A minibinder against a Kingella MarR regulator

The site on this MarR family transcriptional regulator from Kingella posed a mixed chemical problem. Its helices presented aromatic and aliphatic patches interspersed with acidic and basic side chains, so a binder had to cover greasy surface without stranding the charges beside it. All complexes described here were predicted, and every effect on binding was computed from them rather than measured.

The target sequence: METQTLMNKSPISEFDELCELCTLGQNLYAQWAKQNGFSANEFYVLYYLSMRSGSTQQEIAEEWSLPKQTVSAVCKQLHTKGLLQHSPGAADRREKRLSLTAHGKSVTLPMVEKLSAIEAQTAQQFGKENCTELIRQIRILLNLLADNMRA

The starting binder, 76 residues with two helices: SAENAAKAEAEFQKMFAKMKEVFKLFKQNYEKAKKRAKEVGDMEGLARAAYLYFFVANSYFFLIRLVKQLAKQRYS

Predicted structure:
């Protein structure tokens, strides 16, 4: 007896497939971070702090949509590795702020540069004309989505 | 060149701000859907809103890198 799943795709199923492909892309980056010595969340926090002079755990949790307990655990792990340091907050001395140590920058910035090189090679192989058209269509899609969600 | 690098960074920040606006809209929609599910039992609406919000949350780093490369390509 053959079991068959009957599923009719609606017009929005292609949008859902696009979302799933983006999640696949995220998983490739997460696996790459792991191959380079960090969990995905560890690398995202390091990357985030490399782009800023400092941040609170609450700001990190909000930016990455992560539970506070997850962020606390990740920051503790990175601190134990000597990659993060604490400093008091400028506006509120009771507010703990995090920044990269010099060692944290020396680890993180070369990883970001290596990742950029992989991305540049991928874009070259994909082709400049294909990249340009994809960029244009993504911008159109994002603008339409934003407009429709605000309506 | 240094001018082109500065233009690429400015373009990245502009596109990144737009992406964060869309992400905020998805989060707001998810919070509304949670309230509606509690009030009237619309669990399909909640599931759809959660899917969209967590799709962006789970893809956030990839999307940041994509936007960064877009800005670099424009000024390369």
């Amino acid at each position: 007896m053959e079991t068959q799943t009957l599923m009719n795709k609606s017009p929005i199923s292609e949008f859902d497939e696009l979302c799933e492909l983006c999640t696949l892309g995220q998983n490739l980056y997460a696996q790459w971070a792991k191959q380079n010595g960090f969990s995905a969340n560890e690398f995202y926090v390091l990357y985030y702090l490399s782009m800023r002079s400092g941040s609170t755990q609450q700001e990190i949790a909000e930016e990455w949509s992560l539970p506070k307990q997850t962020v606390s655990a990740v920051c503790k792990q990175l601190h134990t590795k000597g990659l993060l340091q604490h400093s008091p907050g400028a506006a509120d001395r009771r507010e703990k702020r995090l920044s990269l140590t010099a060692h944290g920058k020396s680890v993180t910035l070369p990883m970001v540069e290596k990742l950029s090189a992989i991305e540049a090679q991928t874009a070259q192989q994909f082709g400049k004309e294909n990249c340009t058209e994809l960029i244009r269509q993504i911008r159109i899609l994002l603008n339409l989505l934003a407009d429709n969600m605000r309506a | 060149s240094a001018e082109n690098a500065a233009k690429a960074e400015a373009e990245f920040q502009k596109m990144f701000a737009k992406m964060k606006e869309v992400f905020k809209l998805f989060k707001q929609n998810y919070e509304k859907a949670k309230k509606r599910a509690k009030e009237v039992g619309d669990m399909e609406g909640l599931a759809r809103a959660a899917y969209l919000y967590f799709f962006v949350a789970n893809s956030y780093f990839f999307l940041i890198r994509l936007v960064k490369q877009l800005a670099k390509q424009r000024y390369s």

Each mutant was made from the working design, the best so far, and compared with it. Mutated positions always belong to the binder, and the residues they touched to the target.

The first mutant was F16→Y/R74→I. F16 had only grazed target E63, and R74 sat near the like charge of target R139. The pair was expected to help and became the working design. Y16 hydrogen-bonded to E63, while I74 lay against target C131, T132 and I135 and made a backbone hydrogen bond to K128. Either the added hydroxyl or the exchange of repulsion for packing could have been responsible.

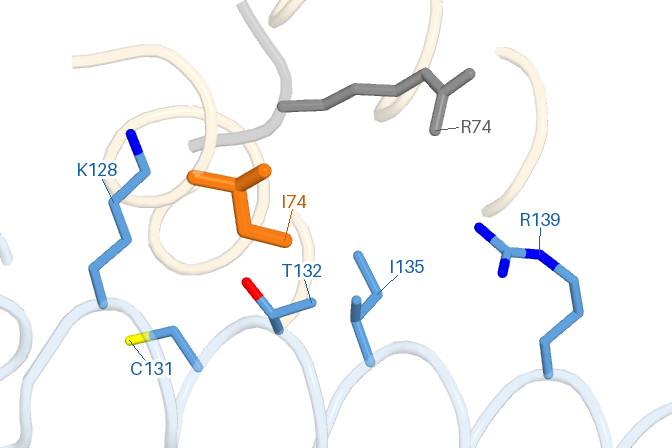
R74→I beside target K128, C131, T132, I135 and R139, with the old side chain gray, the new one orange and target residues blue. Only one of the repeated predictions is pictured each time, with dashes for its possible hydrogen bonds; the text goes by what most predictions agree on, which may be fewer bonds.

In K18→L/L25→W/R48→F, K18 had touched target L142 and hydrogen-bonded to N143, close to positive R150. L25 had covered target A146, M149 and R150, and R48 had paired with D16. This mutant was expected to be a weaker binder. L18 kept only L142, W25 lost A146, and F48 found no steady partner. The lost salt bridge and a poorly fitting tryptophan were both plausible causes.

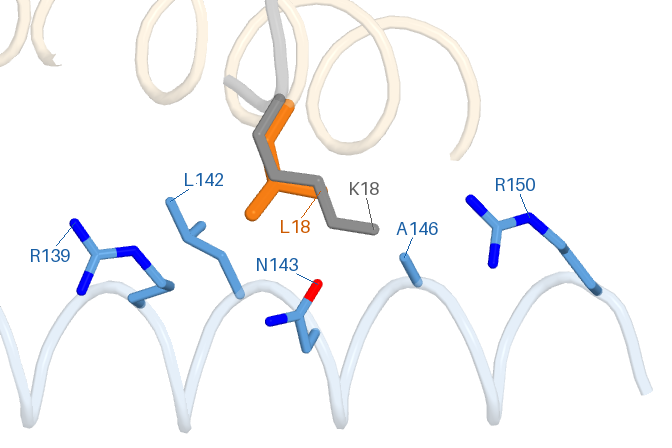
K18→L in the triple mutant, with target R139, L142, N143, A146 and R150.

K18→L was then made alone, again removing the lysine beside target L142, N143 and R150. By the model, binding was about as likely as before, and the lysine stayed. Leucine rested on L142 and N143, perhaps offsetting the lost hydrogen bond by relieving repulsion. The previous setback therefore probably involved position 25 or 48.

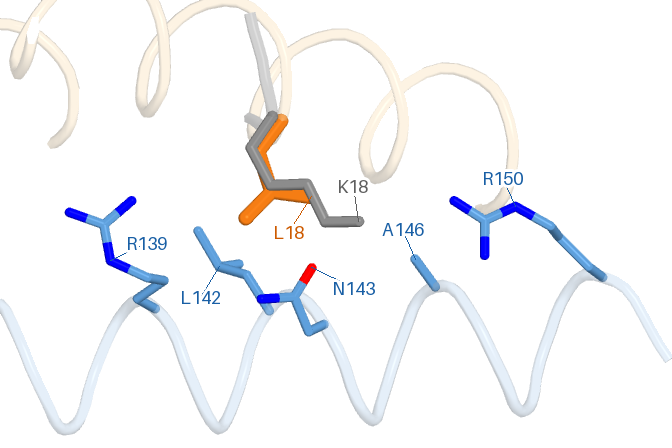
K18→L alone, with target R139, L142, N143, A146 and R150.

F23→Y/L25→F changed a phenylalanine that skimmed target E62, E63 and S65, and the leucine over A146, M149 and R150. It was expected to hurt badly. Y23 hydrogen-bonded to S65, but F25 touched only M149, and binder N29 lost its own contact with that methionine. Both aromatics tried at 25 reached less of this patch than leucine, suggesting a shape mismatch, although neither was tested alone.

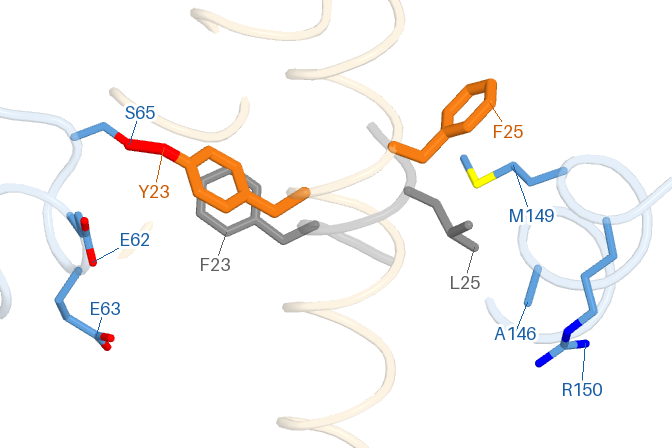
L25→F and F23→Y, with target E62, E63, S65, A146, M149 and R150.

Next came E11→Q/Q69→Y/A71→D. E11 had formed a salt bridge with target R139, Q69 had leaned on E119, and A71 had just reached I135. The mutant was far less likely to bind, by the model, which could not place it reliably enough to read contacts. A carboxylate beside hydrophobic I135 was one suspect, but the three effects could not be separated.

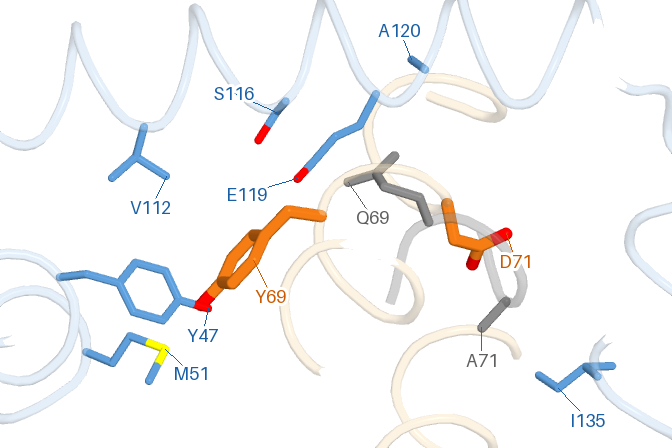
Q69→Y and A71→D, with the mutant laid onto the earlier design's pose, beside target Y47, M51, V112, S116, E119, A120 and I135.

F23→K replaced the ring lying loosely by target E62, E63 and S65. The result was expected to be a stronger binder and was carried forward. K23 hydrogen-bonded to S65 and to the backbone of E62 and E63. A flexible, positively charged donor probably suited this acidic, oxygen-rich helix end better than a phenyl ring did.

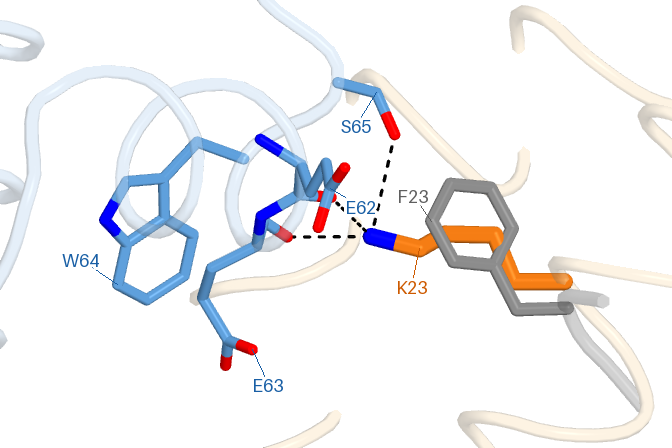
F23→K, with target E62, E63, W64 and S65.

Y60→F took the hydroxyl off a ring that rested on target W64. It was expected to make little difference and was not kept. F60 still lay against W64, so the ring seemed to supply the useful contact.

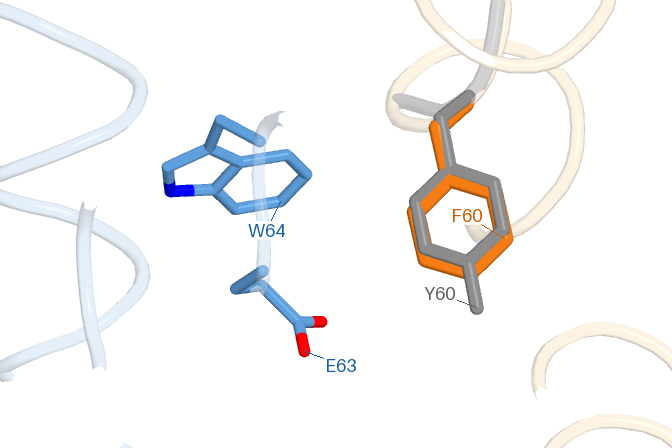
Y60→F, with target E63 and W64.

F62→N altered a residue nestled among target C22, G25, Q26 and Y29. The model made this mutant much less likely to bind. Asparagine still touched G25, Q26 and Y29 and hydrogen-bonded to the C22 backbone, but neither it nor binder L63 packed against C22 any longer. A small polar amide apparently could not substitute for the ring's broad nonpolar surface.

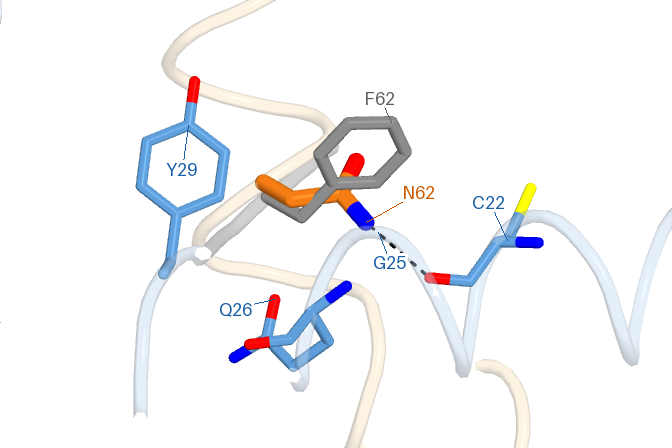
F62→N, with target C22, G25, Q26 and Y29.

K23→Y exchanged the lysine that bonded to target S65 and the backbone of E62 and E63. This mutation was expected to hurt. Tyrosine kept only the bond to S65, which supported the idea that lysine's advantage lay in its charge and its reach to the backbone oxygens.

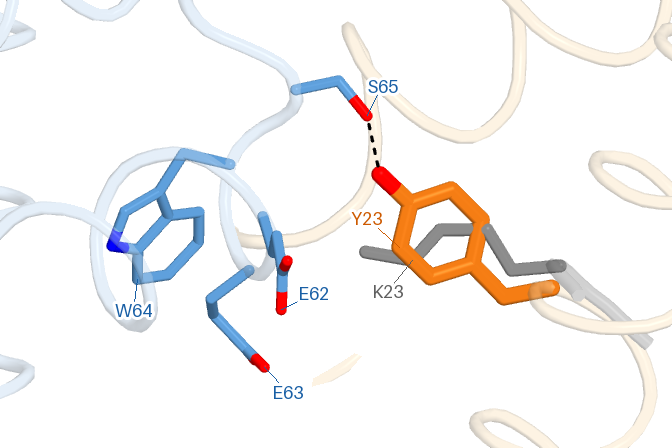
K23→Y, with target E62, E63, W64 and S65.

In K18→E/F55→D/F61→Y, K18 had touched target L142, and F55 had covered C19, E20 and T23. F61 had occupied a target pocket lined by Y29, F43, Y44, Y47, W64 and L115. A much weaker binder was expected. E18 gained a salt bridge to target R139, but D55 merely brushed Q26 and Y61 retained only W64. The pocket may have had no place for a hydroxyl, and aspartate may have been repelled by E20.

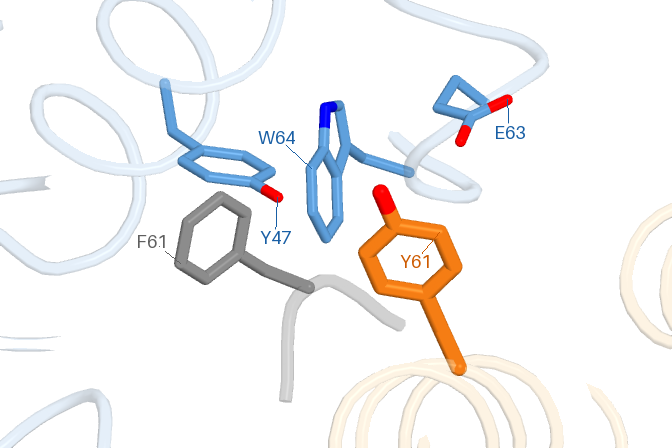
F61→Y, with the old binder laid onto the new pose, beside target Y47, E63 and W64.

M19→Y/R65→I changed a methionine that scarcely met target L142 and an arginine that lay on Y29 and Y47, hydrogen-bonded to Y47 and S116, and paired with E119. Binding became less likely, by the model. The binder shifted, with Y19 bonding to target S65 and I65 touching W64, and binder E11 lost its salt bridge. Losing arginine's polar network was a likely cause, though the tyrosine could also have moved the binder.

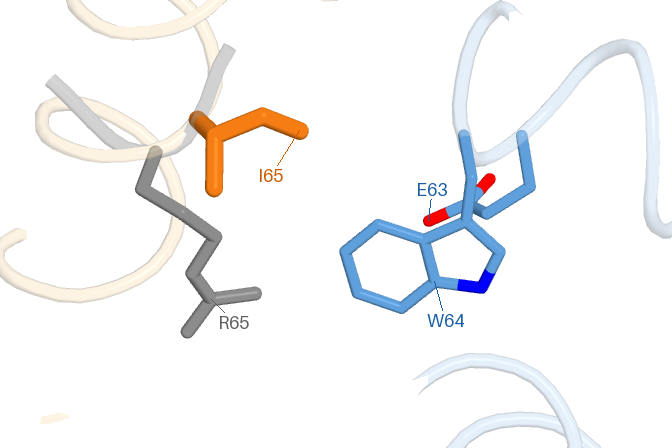
R65→I, with the old binder laid onto the new pose, beside target E63 and W64.

Y16→F/L52→F/L63→A involved the tyrosine bonded to target E63 and the leucines on target F15 and C22, respectively. Together the mutations were expected to hurt. F52 reached C19 as well as F15, but F16 lost the hydrogen bond and A63 had no steady contact. Those losses presumably outweighed any added packing.

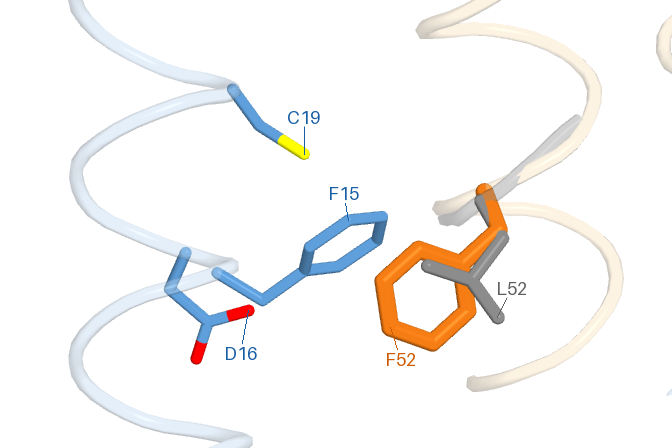
L52→F, with target F15, D16 and C19.

S76→T changed the binder's terminal residue, which had made a backbone hydrogen bond to target K128. Predicted binding was essentially unchanged, and serine was retained. T76 had no persistent partner, suggesting that this bond at the chain's end was worth little.

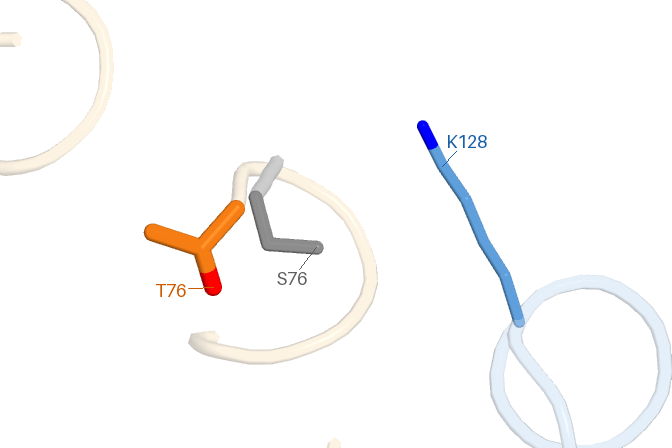
S76→T, with target K128.

In K18→L/F55→T/A71→L, the lysine had lain on target L142 near R150, the phenylalanine on C19, E20 and T23, and the alanine at the edge of I135. This mutant was expected to be a stronger binder and became the working design. L18 touched L142 and N143, T55 kept C19, and both L71 and binder V67 settled against I135. Since K18→L alone had been neutral earlier, better coverage of I135 was an attractive explanation, but positions 55 and 71 were not isolated.

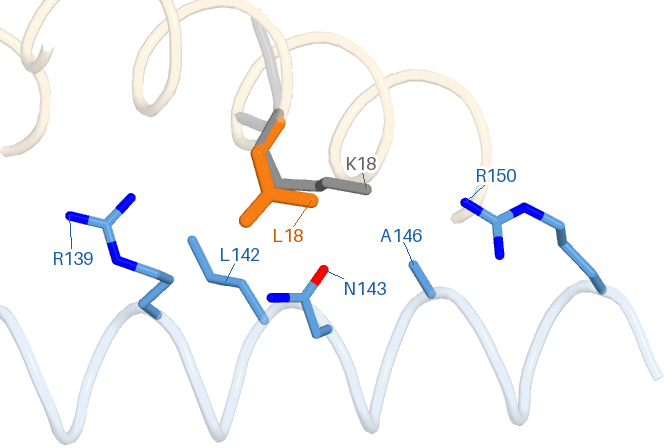
K18→L in this combination, with target R139, L142, N143, A146 and R150.

Y51→R/Y60→W/Q73→M followed. Y51 had touched target C19 and bonded to E20 and the D16 backbone, Y60 had rested on W64, and Q73 on A123, Q124 and C131. The set was expected neither to help nor to hurt, and was left behind. W60 added hydrogen bonds to target E63, and M73 reached K128. R51 formed a salt bridge with D16 as binder R48 lost its own, so gains and losses may have cancelled.

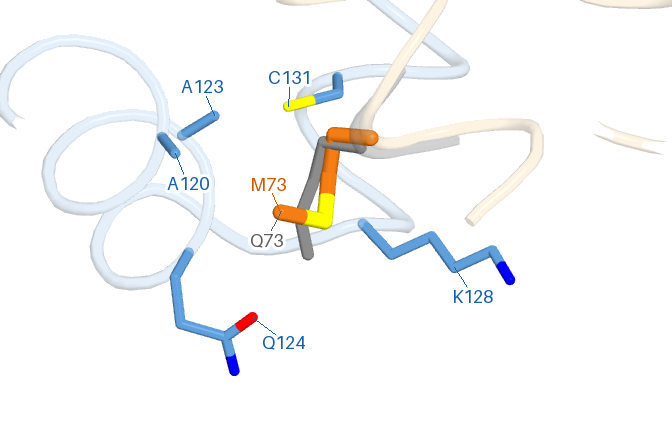
Q73→M, with target A120, A123, Q124, K128 and C131.

In E11→Q/N58→D/L71→Y, E11 had paired with target R139, N58 had made a backbone hydrogen bond to Q26, and L71 had covered I135. The model found binding about equally likely, so the working design stood. Q11 and D58 hardly reached their old partners, while Y71 stayed on I135 and hydrogen-bonded to R139, possibly compensating for the missing salt bridge.

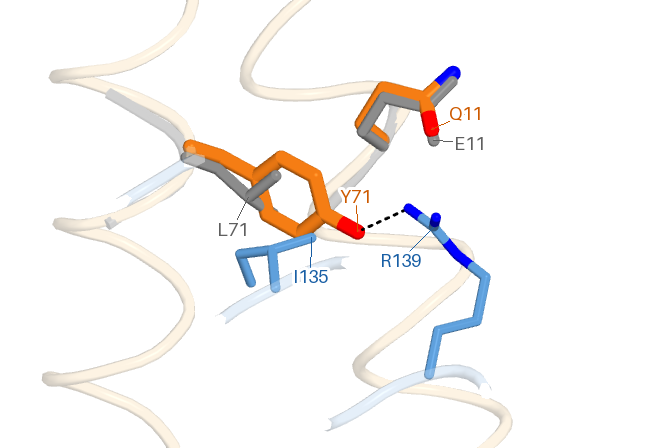
L71→Y and E11→Q, with target I135 and R139.

S59→T/Q69→H changed a serine bonded to the backbone of target C22 and a glutamine bonded to E119. No appreciable change in binding was expected, and neither mutation was kept. T59 lost its hydrogen bond but touched C22 and Q26, while H69 preserved the bond to E119 and reached S116. The replacements seemed to do roughly equivalent jobs.

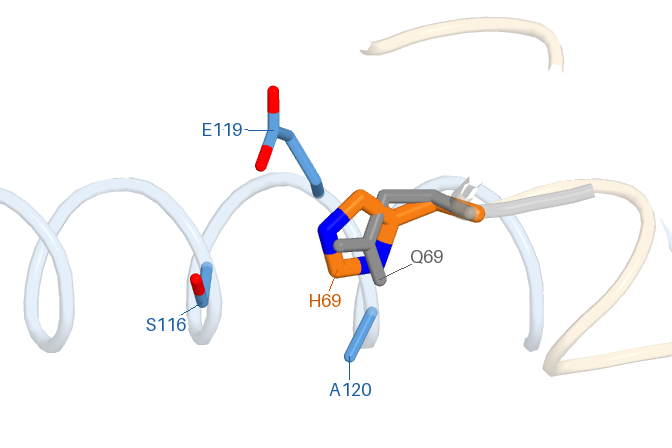
Q69→H, with target S116, E119 and A120.

The best design overall carried F16→Y/K18→L/F23→K/F55→T/A71→L/R74→I. Its interface was confidently predicted, and it was expected to be a much stronger binder than the start.

Its sequence: SAENAAKAEAEFQKMYALMKEVKKLFKQNYEKAKKRAKEVGDMEGLARAAYLYFTVANSYFFLIRLVKQLLKQIYS

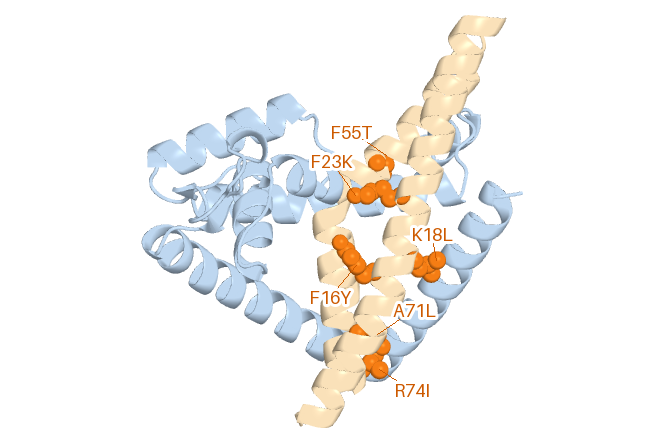
The whole final complex, with the target pale blue, the binder pale orange and side chains that differ from the start as orange spheres.

The predictions favored a nonpolar core on the binder's second helix, with F61 in the target's aromatic pocket and F62 against G25, Q26 and Y29, flanked by R65 bonding to target Y47, S116 and E119. Of these, only F62 was tested alone. Hydrophobic residues at binder positions 71 and 74 suited the patch around target I135. On the first helix, the model preferred lysine at 23 and, less certainly, tyrosine at 16 as donors to the region around target E63, along with leucine at 25. Binder position 60 accepted other aromatics, and 18, 59, 69 and 76 allowed some variation. The clearest things to avoid were a small polar residue at 62 and an aromatic in place of K23. On the evidence of combined mutations only, the predictions also disfavored aspartate at 55 or 71, aromatics at 25, tyrosine at 61 and the loss of R65.